The target is a DUF4232 domain-containing protein from Kitasatospora: MRLRKAMAVAVTTIALGLGAVACNDEVPATSAASAPAASHTPVPAGASSTGAGARTSAKPGIPAGTAKPTADASSRCHTGDLTVDVQLQPSSILPDSAMVLVTNKSSRTCTVYGYLGYGGLRADNSPMVVKTNRVAYPGAPMATTLKPGDSAFAGLKWSSCDKADPNCNVLAGLTVTPPDETTQVTANVLSVDGKPVDQLLVSAAGFTVGSLQPTHEGVDFTS

The starting design is a 64-residue minibinder: GVRAESERIIEAVRREFPLDEVKHKPYRARDREGRPAYLVRLVFIFKDRPDEPLMIWFDVPAPQ

Computed backbone of the complex, before any changes:
Amino acid sequence: MRLRKAMAVAVTTIALGLGAVACNDEVPATSAASAPAASHTPVPAGASSTGAGARTSAKPGIPAGTAKPTADASSRCHTGDLTVDVQLQPSSILPDSAMVLVTNKSSRTCTVYGYLGYGGLRADNSPMVVKTNRVAYPGAPMATTLKPGDSAFAGLKWSSCDKADPNCNVLAGLTVTPPDETTQVTANVLSVDGKPVDQLLVSAAGFTVGSLQPTHEGVDFTS
Amino acid sequence: GVRAESERIIEAVRREFPLDEVKHKPYRARDREGRPAYLVRLVFIFKDRPDEPLMIWFDVPAPQ
């Protein structure tokens, strides 16, 4: 009975976007349960509030003076080292939300720290600018060392819009820039059925971008 | 491991529903205690409801 209801709830994928996730009792925890664990943030694990939020700079600037953390540039993951999956969440639970998974596809160990940058692609594959708003959610970014095959995680949210609205960003693709990089990679944007998404409608307010974390728990925005 | 735990979940679903396809994607990561783990995505496609996929996420401890 309950499993059949769970299947029925997933039906809305065609037009209404209703996901049937909560009915999986064997799932260790819903994403929501994970979120509370991260709300108190593991950030205290050494980052001082002063250091955690502050940009450090290795380059001399007008008394920027603060040490740039870019943990040695040779150890940083570069765009070519990474694949990015943007997994849309079931809209009935987390509408206009995705978990972003960054995987080190290279043979070298490298580190990510900070926030991903996002841009859009039009249907003709030309770039388009989409507004992005960084938030320290679920907390300050955490430096994550990725061995070959390891992944790091972040939340992404937006508001959908009417395609007929001239201010609506109609994205045929999503580009991602790793922290401290300038080169982009095209993300694999996936629907709940695991297939590529044809289109993403993002309002003029753009994306809210969470911090990169070593664990998936708590990264999803729960609006 | 990942294979054994995934197979248990897949078999449980197969017993209850006419399963057409399963998409399986492990991501190597860490659990909330910082220990090595896999985050596994399973997507189930059903024969009688091909437009009603089910996506499940679960964690499995990884060997050190």
């Amino acid at each position: 009975m309950r499993l059949r209801k769970a299947m029925a709830v997933a039906v809305t994928t065609i037009a209404l976007g209703l996901g049937a996730v909560a009915c999986n009792d064997e799932v260790p925890a819903t994403s929501a349960a994970s979120a509370p664990a991260a709300s108190h943030t593991p950030v205290p694990a050494g980052a001082s509030s002063t250091g955690a939020g502050a940009r450090t700079s290795a380059k001399p600037g007008i008394p920027a003076g603060t040490a740039k953390p870019t943990a040695d540039a040779s150890s940083r993951c570069h765009t070519g080292d990474l694949t990015v999956d943007v997994q849309l969440q079931p809209s009935s639970i987390l509408p206009d939300s995705a978990m972003v998974l960054v995987t080190n596809k290279s043979s070298r160990t490298c580190t990510v720290y900070g926030y991903l940058g996002y841009g859009g692609l039009r249907a003709d594959n030309s770039p388009m600018v989409v507004k992005t708003n960084r938030v320290a959610y679920p907390g300050a970014p955490m430096a994550t060392t990725l061995k070959p095959g390891d992944s790091a995680f972040a939340g992404l949210k937006w508001s959908s819009c009417d395609k007929a609205d001239p201010n609506c960003n109609v994205l045929a693709g999503l580009t991602v820039t790793p922290p401290d990089e300038t080169t982009q990679v095209t993300a694999n944007v996936l629907s709940v059925d695991g297939k590529p998404v044809d289109q993403l409608l993002v309002s003029a307010a753009g994306f809210t971008v969470g911090s990169l974390q070593p664990t998936h728990e708590g990264v999803d925005f729960t609006s | 491991g990942v294979r054994a735990e995934s197979e248990r979940i897949i078999e449980a679903v197969r017993r209850e529903f006419p399963l057409d396809e399963v998409k399986h994607k492990p991501y190597r990561a860490r659990d909330r205690e910082g220990r090595p783990a896999y985050l596994v995505r399973l997507v189930f496609i059903f024969k009688d409801r091909p437009d009603e996929p089910l996506m499940i996420w679960f964690d499995v401890p990884a060997p050190q």

The binder lays its three strands against a target sheet bearing Asp85, Gln87, Met99, Leu101, Ser151 and Phe153. Target loops at Val192–Asp193 and Thr215–Glu217 flank this site, and the target's N-terminal segment makes further contacts. All structures and effects described here come from computational prediction, and real binding may differ. Each mutant is compared with the template, the best design up to that point.

## Mutant 1: I9V and V43I

This pair is predicted to be advantageous. The binder settles differently, with Val9 in its helix reaching target Leu18, and Ile43 on its second strand meeting target Val192 as well as Asp193. The extra methyl group at 43 plausibly improves hydrophobic contact, although neither replacement is tested alone. Binder Lys25 also gains a salt bridge to target Asp85. Both replacements enter the template.

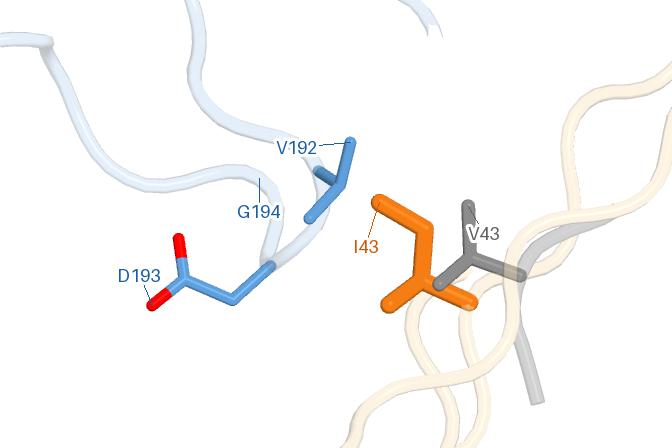
V43I beside target Val192, Asp193 and Gly194, with the old side chain gray, the new one orange and target residues blue, as in all close-ups. The close-ups each come from a single predicted structure, whose polar contacts are dashed; the discussion ignores those that don't recur across predictions.

## Mutant 2: D31E and R41Y

The predicted effect is severely damaging, and no reliable complex emerges. In the template, binder Asp31 only grazes target Thr215 from a loop, whereas Arg41 on the second strand hydrogen-bonds to target Gln87. Losing that long, flexible donor is the likelier cause.

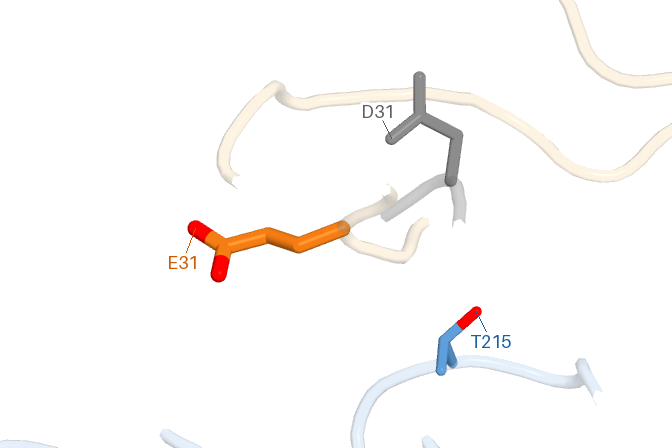
D31E near target Thr215, with the mutant superposed on the template's pose.

## Mutant 3: R49L and W57M

These replacements are predicted to be highly damaging, leaving the binder's placement uncertain. Its loop residue Arg49 had touched target Leu3, while Trp57 on the third strand covered target Gln87, Met99 and Leu101. Methionine probably cannot substitute for the broad indole ring, though R49L may contribute.

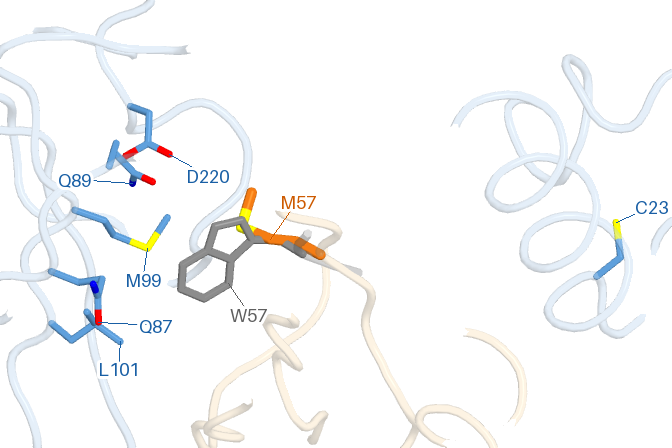
W57M among target residues including Gln87, Met99 and Leu101.

## Mutant 4: V13I and H24Q

Both are predicted to be tolerated, with no appreciable change. As the binder repositions, its helix residue 13 trades target Val11 for Ile14, one hydrophobic partner for another. Position 24 on the first strand has no stable target contact as histidine or glutamine. The template is retained.

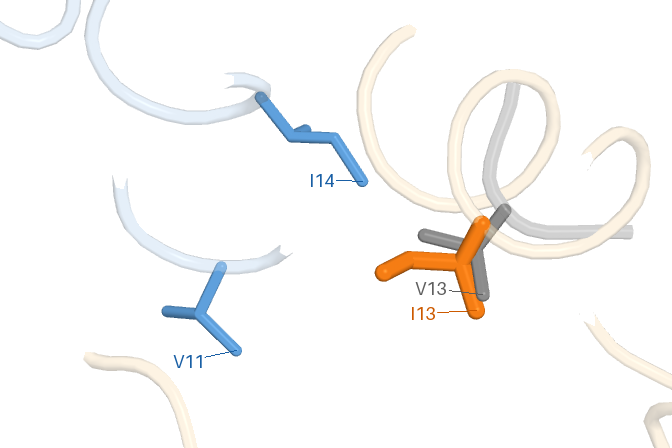
V13I with target Val11 and Ile14.

## Mutant 5: R32Y and L39K

This combination is predicted to be strongly damaging. Binder Tyr32 lies against target Thr215 and Glu217 but lacks arginine's salt bridge to the latter. On the second strand, Lys39 keeps leucine's neighbours, target Phe153 and His216, and hydrogen-bonds to Thr215. Placing a charge against the phenylalanine may cost more than that bond returns.

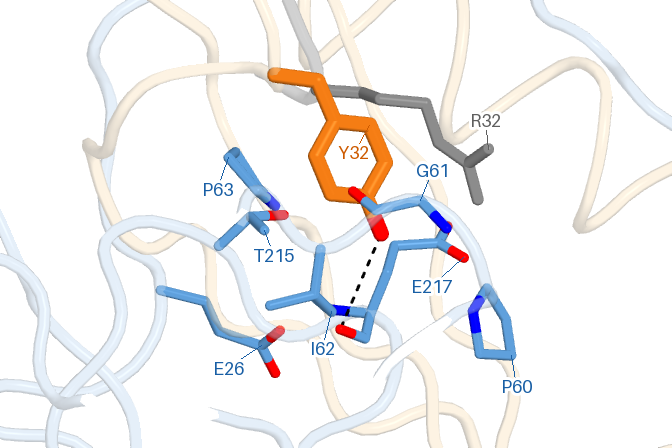
R32Y with nearby target residues, including Thr215 and Glu217.

## Mutant 6: F17H and R32A

The prediction is that these replacements are tolerated, leaving the template in place. Binder His17 gives up phenylalanine's contacts with target Met7 and Ala10, and Ala32 stays beside target Glu217 without a salt bridge. Neither loop interaction appears essential.

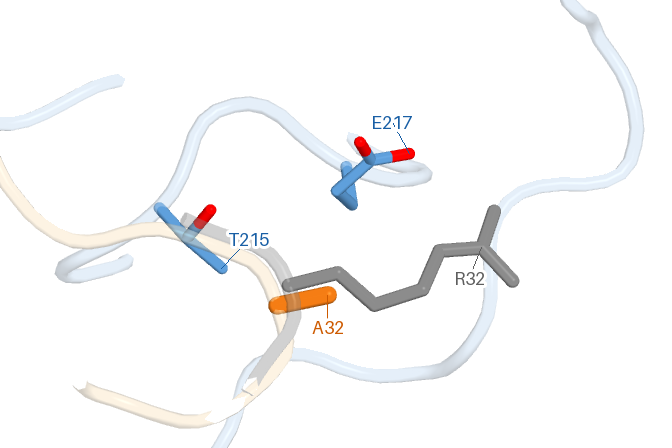
R32A near target Thr215 and Glu217, with the old binder superposed on the new pose.

## Mutant 7: Y27K and R28M

Changing these first-strand neighbours is predicted to be very damaging, and no dependable binding mode remains. Binder Tyr27 had hydrogen-bonded to target Asp85 and rested against Leu101 and Ser151. Binder Arg28 formed a salt bridge to target Asp150, a hydrogen bond to the Pro148 backbone, and a main-chain pairing with Ser151. Removing both ring and guanidinium probably unseats this strand.

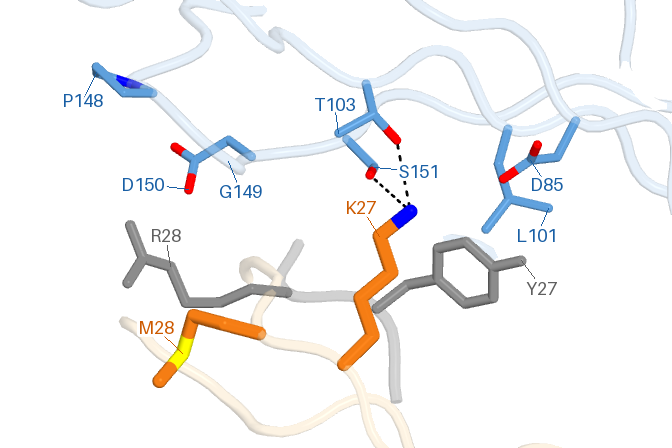
Y27K and R28M amid target residues including Asp85, Leu101, Pro148, Asp150 and Ser151.

## Mutant 8: R32A and M55L

This mutant is predicted to be neutral and is not carried forward. Binder Ala32 again forgoes the salt bridge to target Glu217. Leu55 on the third strand keeps methionine's contacts with target Gln87 and Pro90 but loses Gln89, which now hydrogen-bonds to binder Trp57. A different hydrophobic side chain seems to serve here.

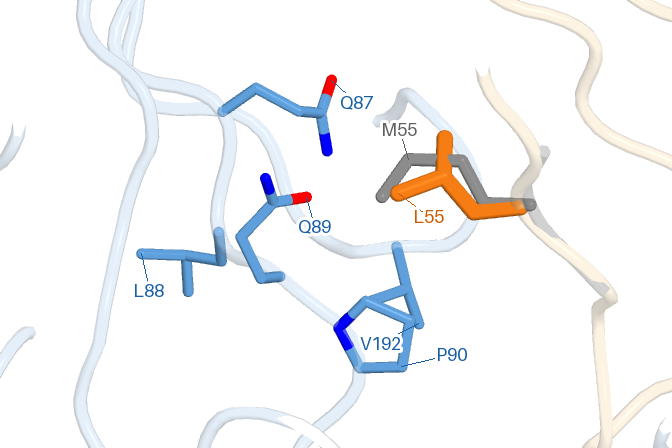
M55L beside target Gln87, Leu88, Gln89, Pro90 and Val192.

## Mutant 9: V9I and M55Q

Together these are predicted to be damaging. Restoring binder Ile9 removes the contact with target Leu18. Gln55 stays against target Gln87 and Pro90 and adds hydrogen bonds to Gln89 and the backbones of Leu88 and Val192. These may not repay the cost of burying an amide, but the reversion and lost contacts with target Met7 could also explain the decline.

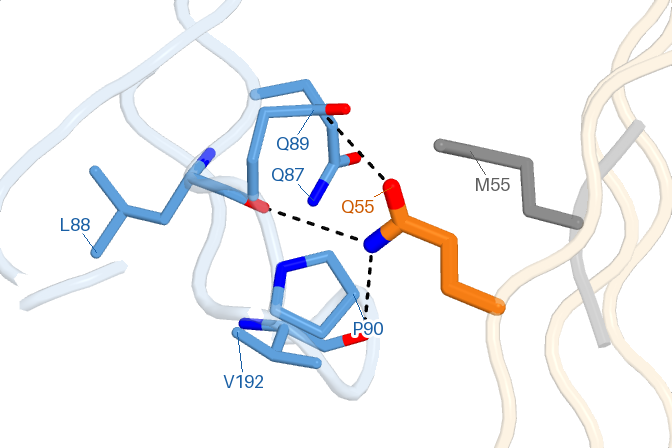
M55Q beside target Gln87, Leu88, Gln89, Pro90 and Val192.

## Mutant 10: M55Q and W57M

The pair is predicted to be severely damaging, with no trustworthy arrangement of the chains. It alters both third-strand side chains that covered target Gln87. Since Gln55 still allowed a defined complex in mutant 9, and both W57M mutants lack one, suspicion falls on losing the tryptophan.

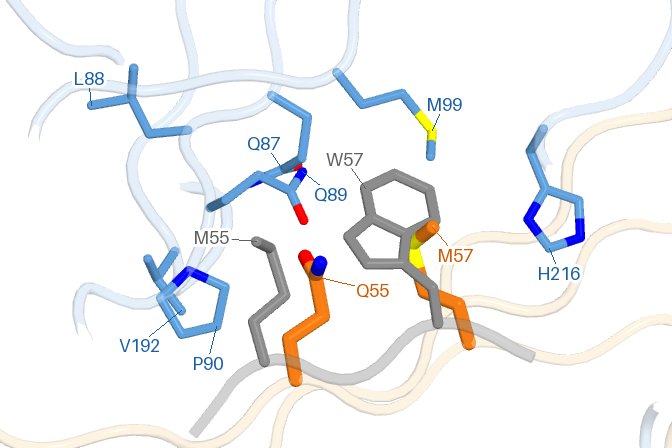
M55Q and W57M with target residues including Gln87, Pro90, Met99 and Val192.

## Mutant 11: Y27S and D59S

A strongly damaging effect is predicted for these two serines. Binder Ser27 hardly reaches target Leu101 and Ser151 and loses the hydrogen bond to Asp85; binder Lys25 also loses its salt bridge there. On the third strand, Ser59 forfeits aspartate's hydrogen bond to target His216. Any relief of repulsion from target Glu217 appears too small to compensate.

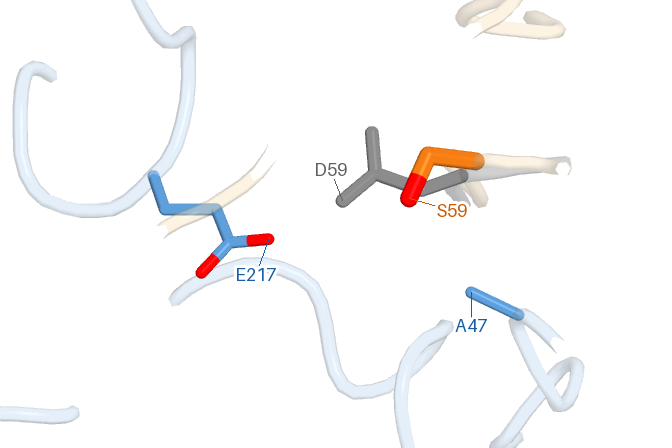
D59S near target Ala47 and Glu217, with the old binder superposed on the new pose.

## Mutant 12: V13I and R30L

These are predicted to be tolerated without gain, so the template stands. Binder Ile13 again moves from target Val11 to Ile14. Loop residue 30 only skims target Pro214 and Thr215, whether arginine or leucine, suggesting that its side chain matters little.

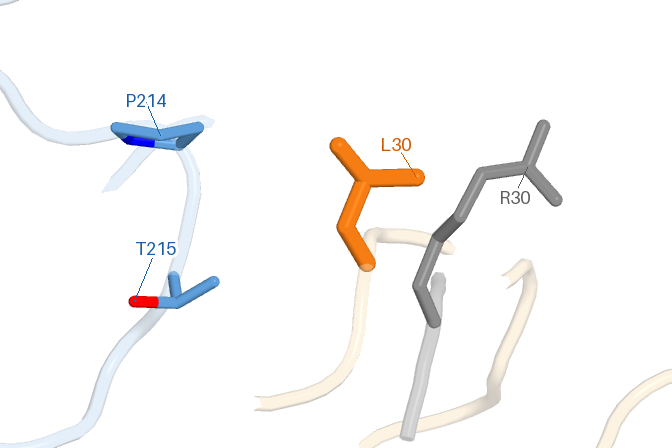
R30L beside target Pro214 and Thr215.

## Mutant 13: I43Y and F58M

The replacements are predicted to be highly damaging. Binder Tyr43 retains target Val192 and Asp193, reaches Gly194 and hydrogen-bonds to Gln87. Met58 on the third strand brushes target Ala20–Ala22, where phenylalanine had no stable contact. The added contacts do not explain the result; crowding by tyrosine or disturbed packing within the binder might.

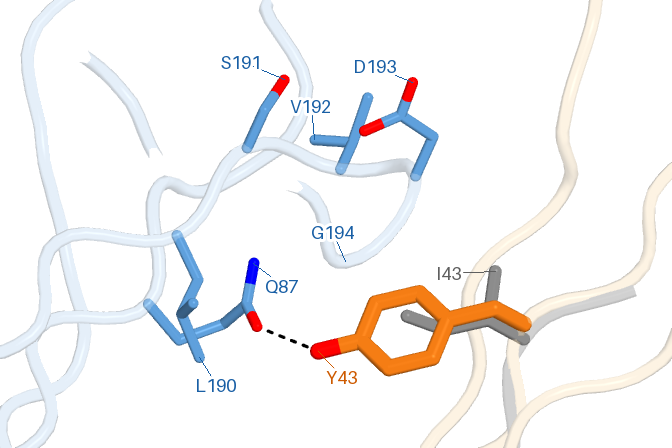
I43Y with target Gln87 and the Leu190–Gly194 segment.

## Mutant 14: Y27E and F46L

This mutant is predicted to be very damaging, and its position on the target is unresolved. Binder Phe46 on the second strand had contacted target Met7. Glu27 would remove the ring from target Leu101 and bring a negative charge toward Asp85. Lysine and serine at 27 also accompanied large losses, so the missing tyrosine is the simplest shared explanation.

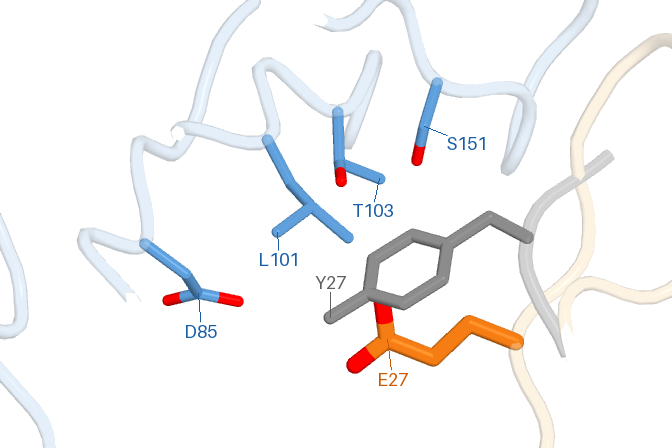
Y27E with target Asp85, Leu101, Thr103 and Ser151.

## Mutant 15: K25N and R32T

Strong damage is predicted for this pair. Binder Asn25 on the first strand loses lysine's salt bridge to target Asp85, and Thr32 touches target Glu217 without one. Because alanine at 32 was tolerated, the lysine is the likelier loss, although threonine may carry its own cost.

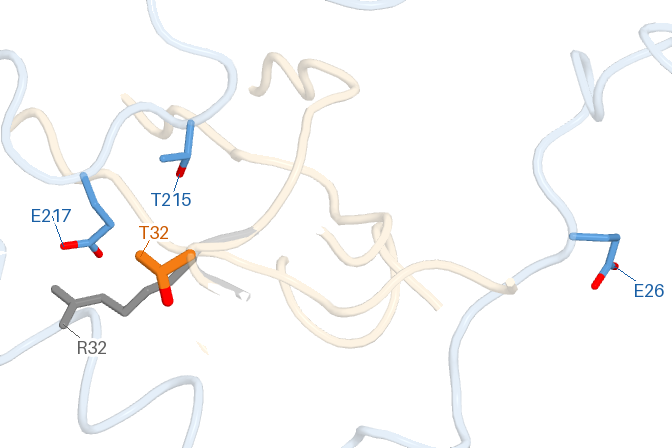
R32T near target Glu26, Thr215 and Glu217.

## Mutant 16: P26A and A29G

These two are predicted to be advantageous. Binder position 26 on the first strand has no stable target contact before or after, and Gly29 in the following loop only grazes target Phe153, which alanine had rested against. In the adjusted complex, binder Tyr27 reaches Phe153 and Arg30 gains a main-chain hydrogen bond with target Pro214, although Trp57 leaves target Met99. Greater backbone freedom may let this segment fit more closely. Both replacements join the template.

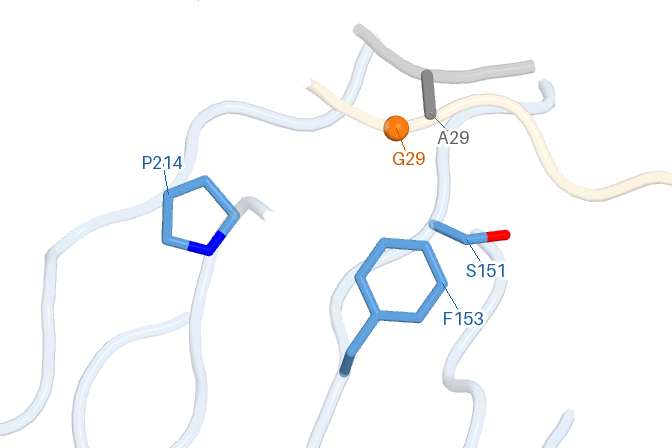
A29G with target Ser151, Phe153 and Pro214.

## Mutant 17: V13I and R32A

On the updated template, the pair is predicted to be tolerated but brings no benefit, and is not kept. Binder Ile13 meets target Ile14, where valine had no stable partner. Ala32 remains beside target Glu217, and the salt bridge again seems dispensable.

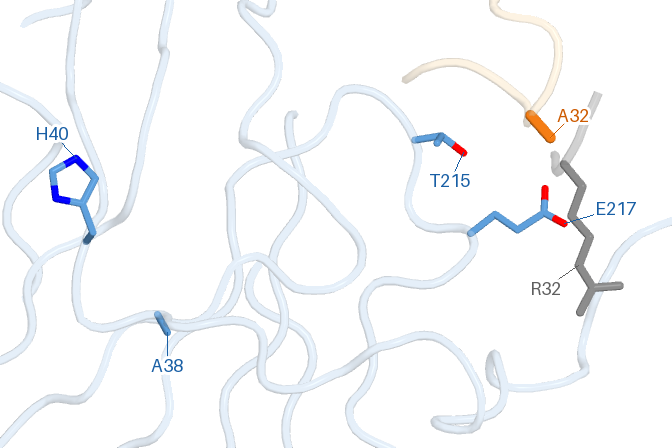
R32A with target Ala38, His40, Thr215 and Glu217.

## What the target asks of a binder

The best design is mutant 16, carrying I9V, P26A, A29G and V43I: GVRAESERVIEAVRREFPLDEVKHKAYRGRDREGRPAYLVRLIFIFKDRPDEPLMIWFDVPAPQ

It is predicted to be far better than the starting design, and its interface is modelled with confidence.

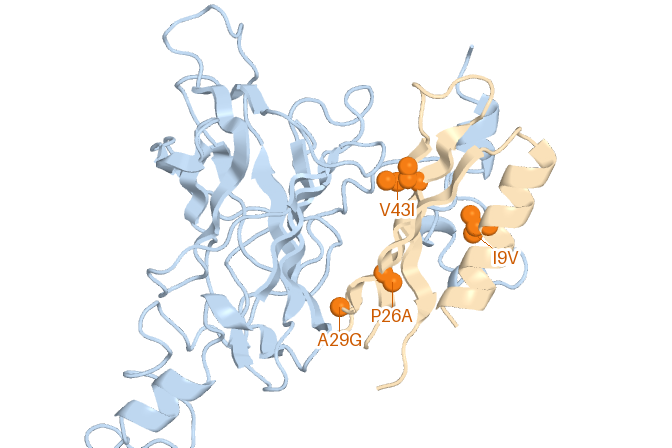
The final complex, with the target pale blue, the binder pale orange and side chains that differ from the start shown as orange spheres.

Because replacements came in pairs, preferences at single positions are inferences. The predictions most consistently favor two binder aromatics: Tyr27, bonded to target Asp85 and lying over Leu101, Ser151 and Phe153, and Trp57, covering target Gln87 and Leu101. Around these they favor binder Lys25 and Arg28 opposite target Asp85 and Asp150, and hydrogen bonds from binder Arg41 and Asp59 to target Gln87 and His216.

Aliphatic side chains suit the remaining core contacts: leucine at 39 by target Phe153, isoleucine at 43 by target Val192, and methionine or leucine at 55 by target Pro90. Alanine at 26 with glycine at 29 appears to help the first strand and its loop settle. Binder positions 13, 17, 24 and 30 accept the changes tried, and 32 accepts alanine. The predictions argue against removing either key aromatic, neutralising Lys25, placing a charged or polar group at 39 or 55, or putting tyrosine at 41 or 43, even where a replacement adds hydrogen bonds.